Scientist: The target is the molybdopterin synthase catalytic subunit from Neorhodopirellula: MDERPIETLVEVRVTNGPIHSPYPFPPASIDNAGAVIMFRGIVRPNEKSIDVEDLNAAREKPIEGLKYQVYQPMTTRELTRLAAAQAQRHGILAVDVDHSEGFVAAGECSFVLQVAGEHRDEAIRFIDEFIVEMKRQVPIWKVPRWQISRT

The starting design is a 91-residue minibinder: NLIDRLLREMNEVLEEMEELGRDTEEHYRRARELNDRLVEELFRALRELPSIEDKEERARAEEALLDRHRKIERAKERVARMREERARRAR

Computed backbone of the complex, before any changes:
Amino acid sequence: MDERPIETLVEVRVTNGPIHSPYPFPPASIDNAGAVIMFRGIVRPNEKSIDVEDLNAAREKPIEGLKYQVYQPMTTRELTRLAAAQAQRHGILAVDVDHSEGFVAAGECSFVLQVAGEHRDEAIRFIDEFIVEMKRQVPIWKVPRWQISRT
Amino acid sequence: NLIDRLLREMNEVLEEMEELGRDTEEHYRRARELNDRLVEELFRALRELPSIEDKEERARAEEALLDRHRKIERAKERVARMREERARRAR
Repeated sequence: MDERPIETLVEVRVTNGPIHSPYPFPPASIDNAGAVIMFRGIVRPNEKSIDVEDLNAAREKPIEGLKYQVYQPMTTRELTRLAAAQAQRHGILAVDVDHSEGFVAAGECSFVLQVAGEHRDEAIRFIDEFIVEMKRQVPIWKVPRWQISRT
Repeated sequence: NLIDRLLREMNEVLEEMEELGRDTEEHYRRARELNDRLVEELFRALRELPSIEDKEERARAEEALLDRHRKIERAKERVARMREERARRAR
């Protein structure tokens, strides 16, 4: 069988705790890139709560952070499958996915998605669709650590 | 099995909320409780996958659990949309 080498770079990691800056793509993997975009998911200091006092108002309560639960090796496999499929769908040159497991404090980064496209349009579409599909298809559970009220 | 029973209960709650206009405090509490149980049972089942010795049977079980995850997430999205709309009407 005569198959061409895989041209799209796909890197996936699950990191315990907060995620720092990703490594740059190897230059050869992106020598035709017209856009490189990095999306950073930051844990906000508040999280929506099911507060039974008044369901007519969407309430947020302060959190110390989020605890992410994953199931390895399935989580990495499914992230890789999705990243590869979505990269092919959108014609992406390179994608690097890093998602936290364990505790990530408010203000810290729990998700990094770096994408290289020939042009910006496909990279932007990839980011939007990948994040939606990741939440739908990859089992990652997040549990808030609520701040204890002192008043 | 338990996940399928819980999904049927969730669909019943969602139908009452959407089709019969019964999106009360009790319905949202029930939907949240069902979602929490569903996620807990999903991850319990995922943890039990390695105990299936037959590779083909294990692969089918994995796909079934991933399908159930997708259904749970779609149900959660429906509830979130209804809650936002209810909050908007109350302002």

How does it sit?

Colleague: Structures and outcomes here are computed rather than measured, so every statement about binding is a prediction. The binder uses its second and third helices. Its V39, F43, L46 and L66 cover a patch formed by target Y71, M74 and P139 to W141, while its H69 hydrogen-bonds to the target backbone at K135, R136 and V138. Further along, binder E25, Y28 and R32 lie against target I50, V52 and L55.

Scientist: The first round mutates the binder with R32I and H69W. Does that disrupt association?

Colleague: Yes, it is predicted to. Binder R32 lay against target I50, and H69 supplied those backbone bonds. Tryptophan may be too bulky there, but the variant has no reliable placement, so the cause is uncertain.

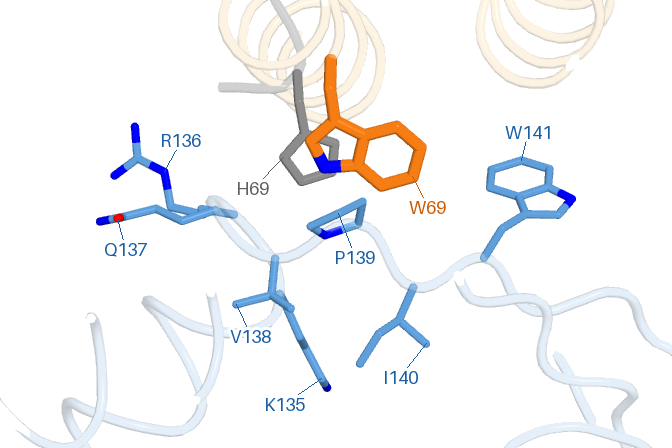
H69W near target K135 to W141, with the old side chain gray, the new one orange and target residues blue. Throughout, dashed lines are the polar contacts of just the one model drawn; some don't hold up in repeat predictions, and the text doesn't count them.

Scientist: Are A87W and A90L harmful or helpful?

Colleague: Harmful, the predictions suggest. Binder W87 reaches target A58, and L90 touches N56 as alanine did. However, binder R86 loses its hydrogen bond to N56, and H69 its bond to K135. The extra bulk may shift the helix.

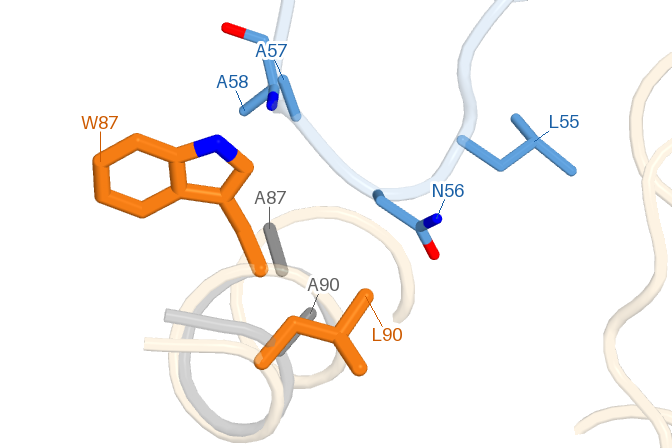
A87W and A90L beside target L55 to A58.

Scientist: Does L46M help or harm the complex?

Colleague: Neither; it is predicted to be roughly neutral. Methionine, also hydrophobic, covers the same target Y71, M74 and P139. The starting design remains the running best.

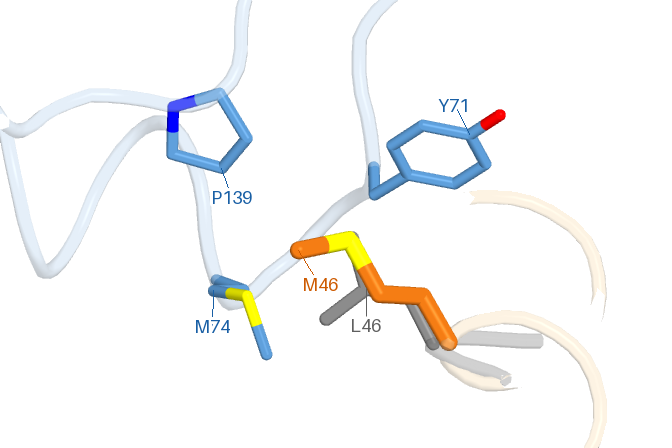
L46M with target Y71, M74 and P139.

Scientist: Would you expect H69G with A87M to bind less well than the running best?

Colleague: Yes, far weaker binding is expected, and no dependable arrangement emerges. Binder A87 only grazed the target. Glycine removes the side chain that gripped target K135 to P139 and tends to destabilise helices, making it the likelier culprit.

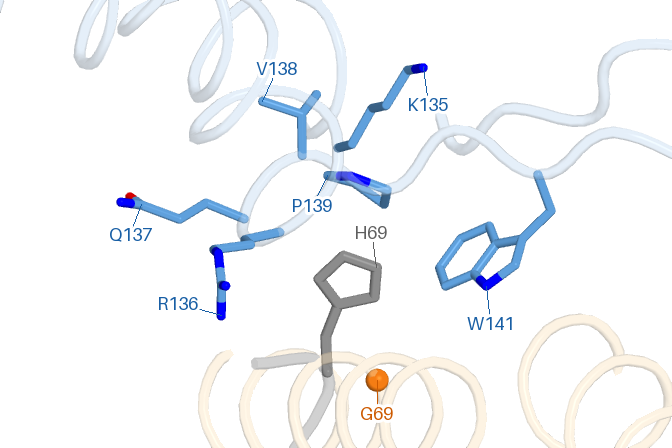
H69G beside target K135 to P139 and W141.

Scientist: Sum up R47Y with E77D.

Colleague: Reduced predicted binding. Binder R47 rested on target Y71, and E77 formed a salt bridge with target R136. Aspartate keeps the charge but has less reach. That could matter, though the modelled complex is too uncertain to tell.

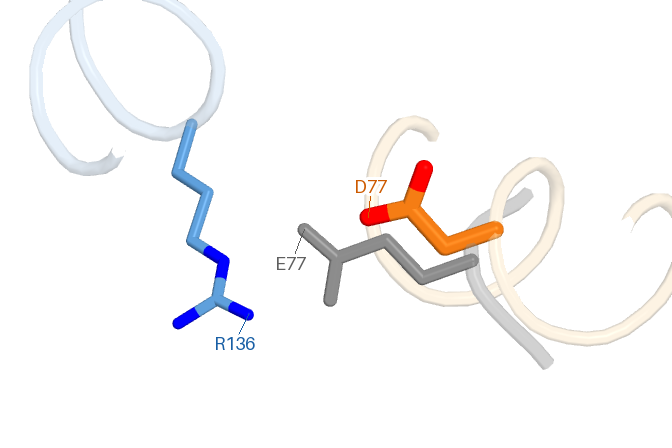
E77D with target R136.

Scientist: Do A45S and H69N improve binding, or are they a liability?

Colleague: A predicted liability. Binder A45 had no lasting target contact, while asparagine replaces H69's ring with a smaller amide. Without a trustworthy placement, neither mutation can be singled out.

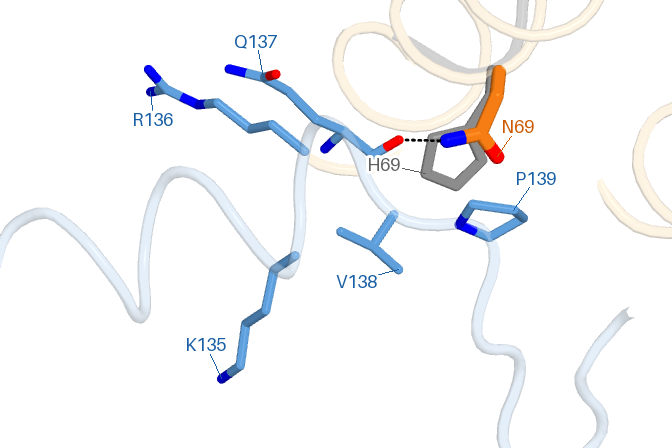
H69N beside target K135 to P139.

Scientist: Do E25A and R83Y disrupt association?

Colleague: No, they are predicted to promote it, and this becomes the running best. Binder R83 hardly met the target, whereas tyrosine lies against I50, L55 and R59 and hydrogen-bonds to the D51 backbone. A25 eases away from target V52 and L55. A ring with a polar tip plausibly suits this partly hydrophobic loop, though the mutations share the credit.

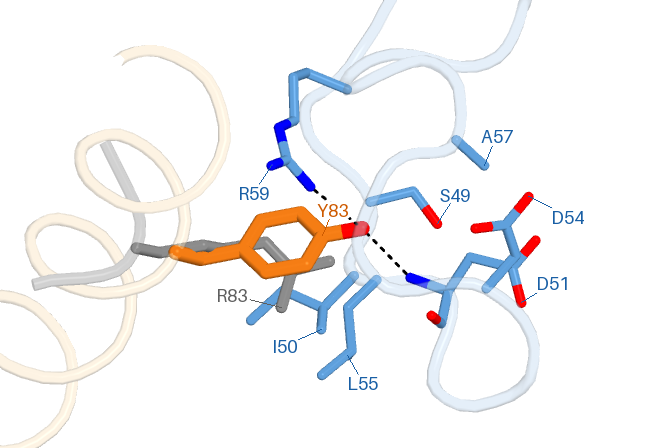
R83Y among target I50, D51, L55 and R59.

Scientist: On that design, are L46M and E73K harmful or helpful?

Colleague: Helpful, by prediction, and both carry forward. Binder E73 now only skimmed the target, but lysine hydrogen-bonds to the I140 backbone and rests on W141. M46 adds contact with target P139, though a backbone bond to Y71 drops out. Since L46M alone was neutral earlier, I suspect the lysine, whose amine suits backbone carbonyls.

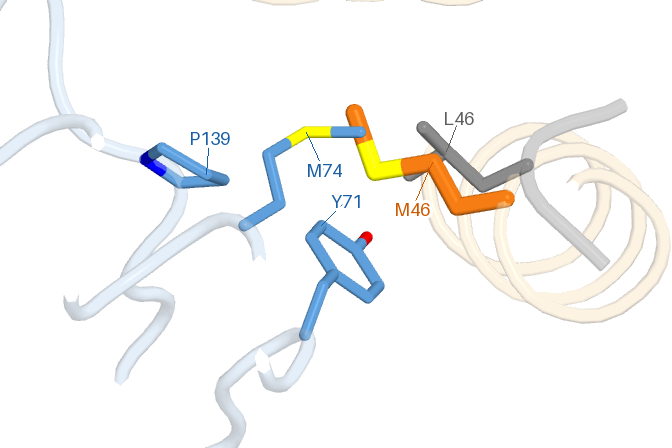
L46M against target Y71, M74 and P139.

Scientist: What do Y28E and R29H do to the complex?

Colleague: They are predicted to harm it greatly. Binder Y28 covered target I50 and L55, and glutamate keeps neither contact. H29 touches target V52 but gives up arginine's salt bridge to E53. Both losses probably count.

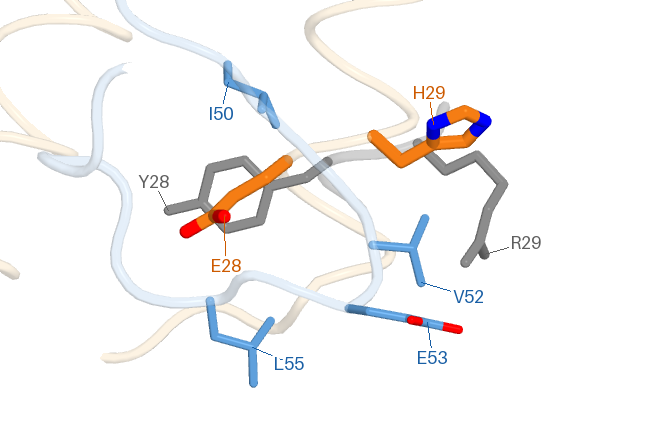
Y28E and R29H near target I50, V52, E53 and L55.

Scientist: Should L66T with A90S bind less well than the running best?

Colleague: Yes, much weaker binding is anticipated. Binder L66 nestled among target M74, E78 and P139, while the shorter, more polar threonine just brushes M74 and Q137. S90 gains a hydrogen bond to target N56, apparently too little to offset the lost packing.

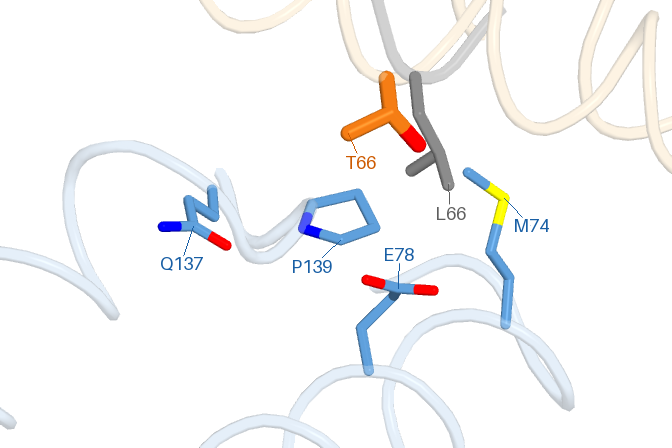
L66T with target M74, E78, Q137 and P139.

Scientist: What is the consequence of Y28F with H69N?

Colleague: Enhanced predicted binding, giving a new running best. Binder F28 still covers target I50 and L55, so the hydroxyl seems dispensable. N69 keeps histidine's hydrogen bond to target W141 and bonds to the backbone at Q137 instead of V138. Binder K73 adds a bond to the K135 backbone. H69N fared worse earlier alongside A45S, so its value may depend on its surroundings, or F28 may supply the gain.

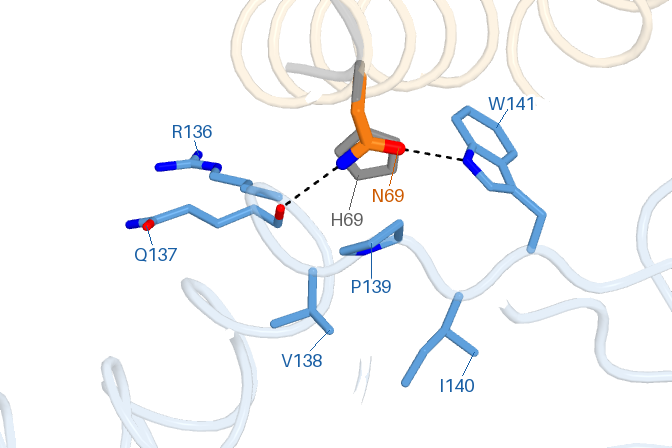
H69N beside target R136 to W141.

Scientist: Is M82A an improvement or a liability?

Colleague: Neither; it is neutral in the predictions and is not kept. Neither side chain holds on to the target, although binder Y83 loses its bond to target D51.

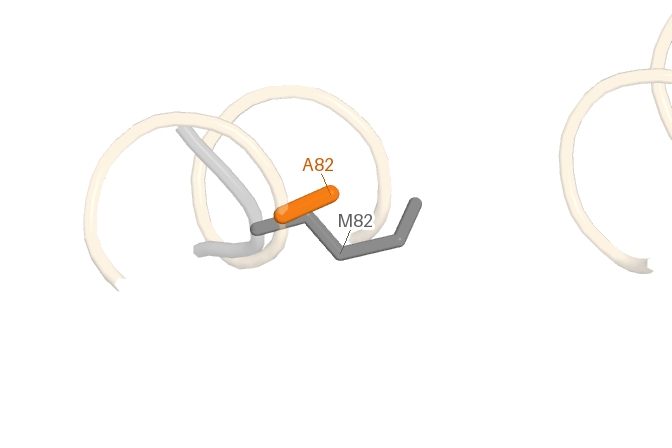
M82A, with no target residue close enough to draw.

Scientist: Do M46Q and P50V disrupt association?

Colleague: Yes, in the model they do. Binder M46 spanned target Y71, M74 and P139, but glutamine retains only Y71. Binder position 50 loses its faint touch on Y71. With leucine and methionine both tolerated at 46, glutamine may be too polar.

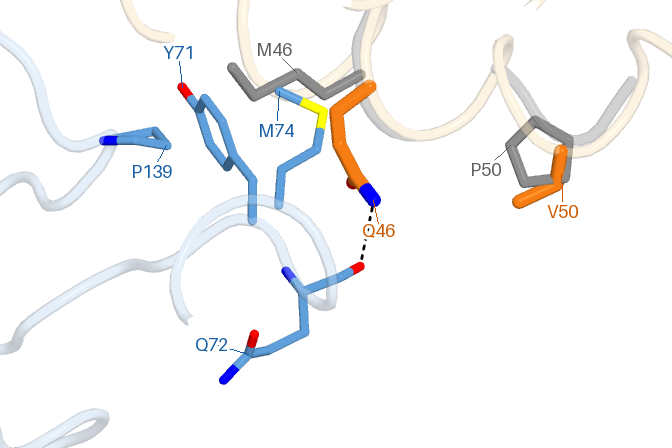
M46Q and P50V near target Y71, Q72, M74 and P139.

Scientist: Are K73E and Y83R harmful or helpful?

Colleague: Very harmful, according to the predictions. Both restore starting residues. Binder E73 stays against the target but loses lysine's bonds to the K135, V138 and I140 backbone, as a carboxylate cannot donate to carbonyls. R83 shifts toward target K48 and S49, giving up L55 and the backbone bonds to D51 and A57.

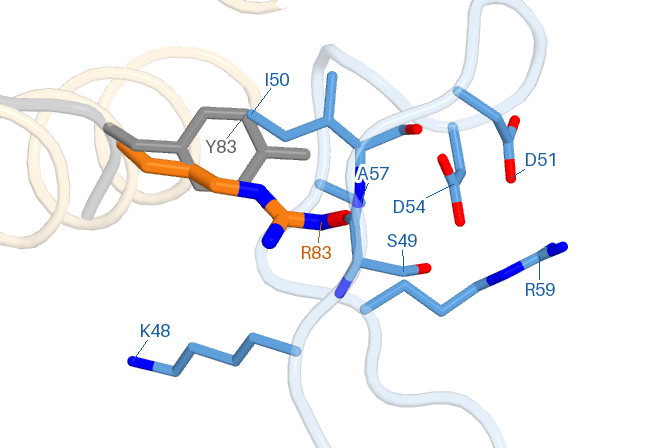
Y83R near target K48 to D51, A57 and R59.

Scientist: Do F28M and R29Q help or harm the complex?

Colleague: They are predicted to harm it. Binder M28 holds target I50 but loses L55, and Q29 leaves target V52, scarcely reaching D51. An aromatic ring at 28 seems better at spanning both hydrophobic residues.

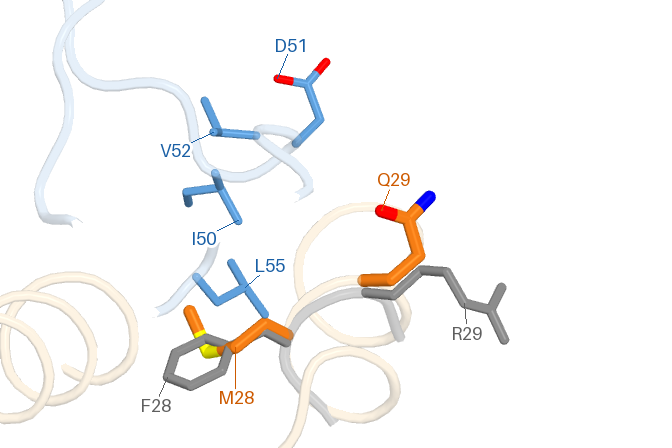
F28M and R29Q beside target I50, D51, V52 and L55.

Scientist: Would you anticipate weaker binding from F43Y with N69W?

Colleague: Yes, weaker than the running best is the prediction. Binder Y43 keeps target Q69 and Y71 but loses V70 and W141. W69 touches more of the target, including Y71 and I140, yet forfeits asparagine's hydrogen bonds to Q137 and W141. Extra packing may not replace those bonds.

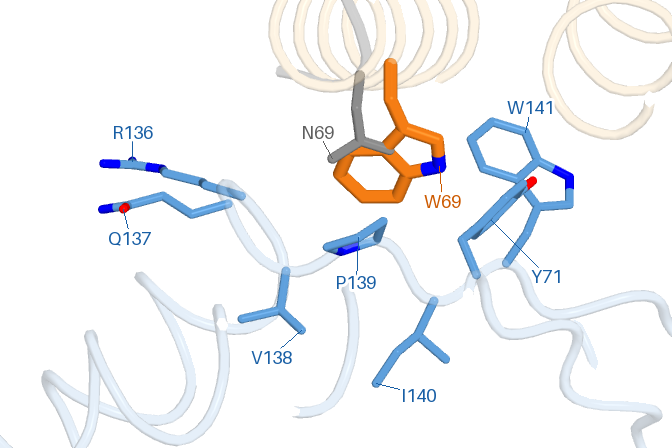
N69W among target Y71 and R136 to W141.

Scientist: Summarise the effect of A80D.

Colleague: Enhanced predicted binding, so it is kept. Neither alanine nor aspartate at binder position 80 makes a stable target contact, so the contacts do not explain the gain.

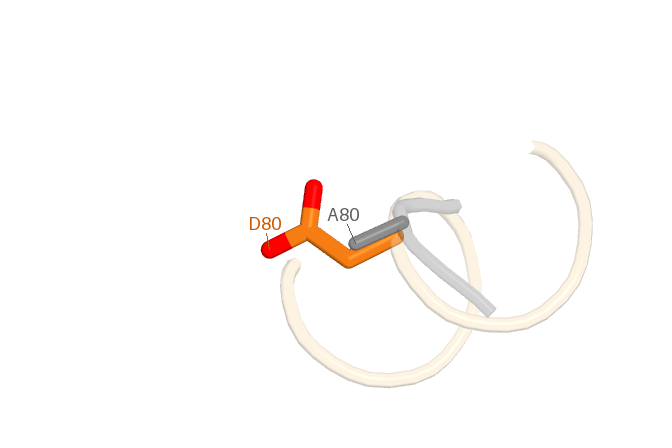
A80D, with no target residue near enough to show.

Scientist: Do L42V and I72W improve binding, or are they a liability?

Colleague: A large predicted liability. Binder V42 rests on target W141, which leucine only grazed, and W72 touches it as isoleucine did. But binder V39 loses W141, and F43 loses target V70 and Y71. The larger ring may crowd its neighbours out of position.

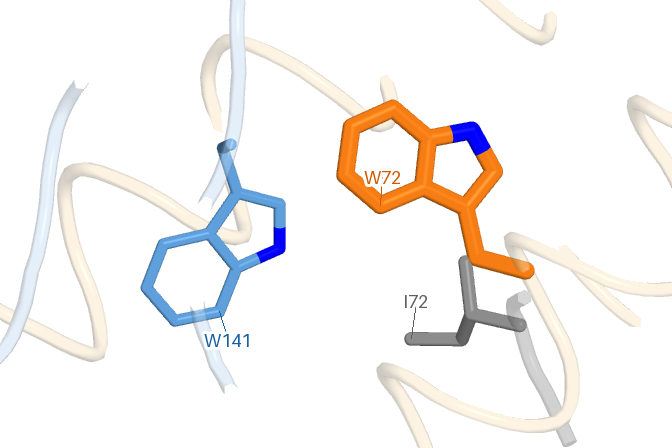
I72W against target W141.

Scientist: Which design is best overall?

Colleague: The one carrying E25A, Y28F, L46M, H69N, E73K, A80D and R83Y. It is predicted to bind far better than the start, with a confidently modelled interface.

Its sequence is: NLIDRLLREMNEVLEEMEELGRDTAEHFRRARELNDRLVEELFRAMRELPSIEDKEERARAEEALLDRNRKIKRAKERVDRMYEERARRAR

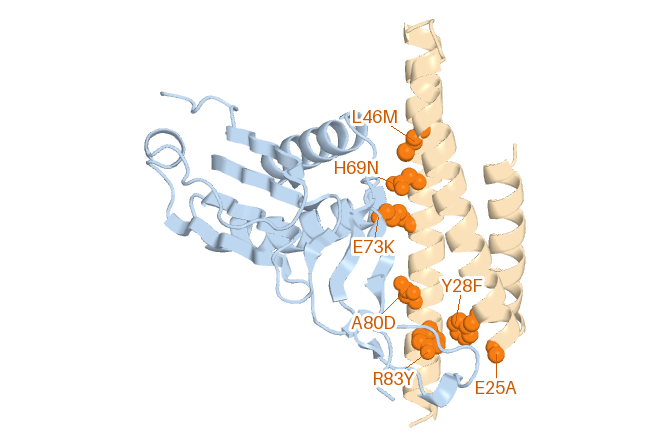
The final complex, with the target pale blue, the binder pale orange and side chains that differ from the start as orange spheres.

Scientist: So what does this target want from a binder?

Colleague: The predictions favor hydrophobic side chains over target Y71, M74, P139 and W141, supplied by binder V39, F43, L66, I72 and leucine or methionine at 46. The target backbone from K135 to I140 suits hydrogen-bond donors, here binder N69 and K73, with E77 pairing with target R136. Around target I50 and L55, they favor an aromatic ring at binder 28 and tyrosine at 83. Aspartate at 80 is favored for unclear reasons.

Most mutations came in pairs, so the warnings are inferences. The predictions disfavor polar replacements at binder 28, 46 and 66, glycine at 69, glutamate at 73, and tryptophan at 69 or 72.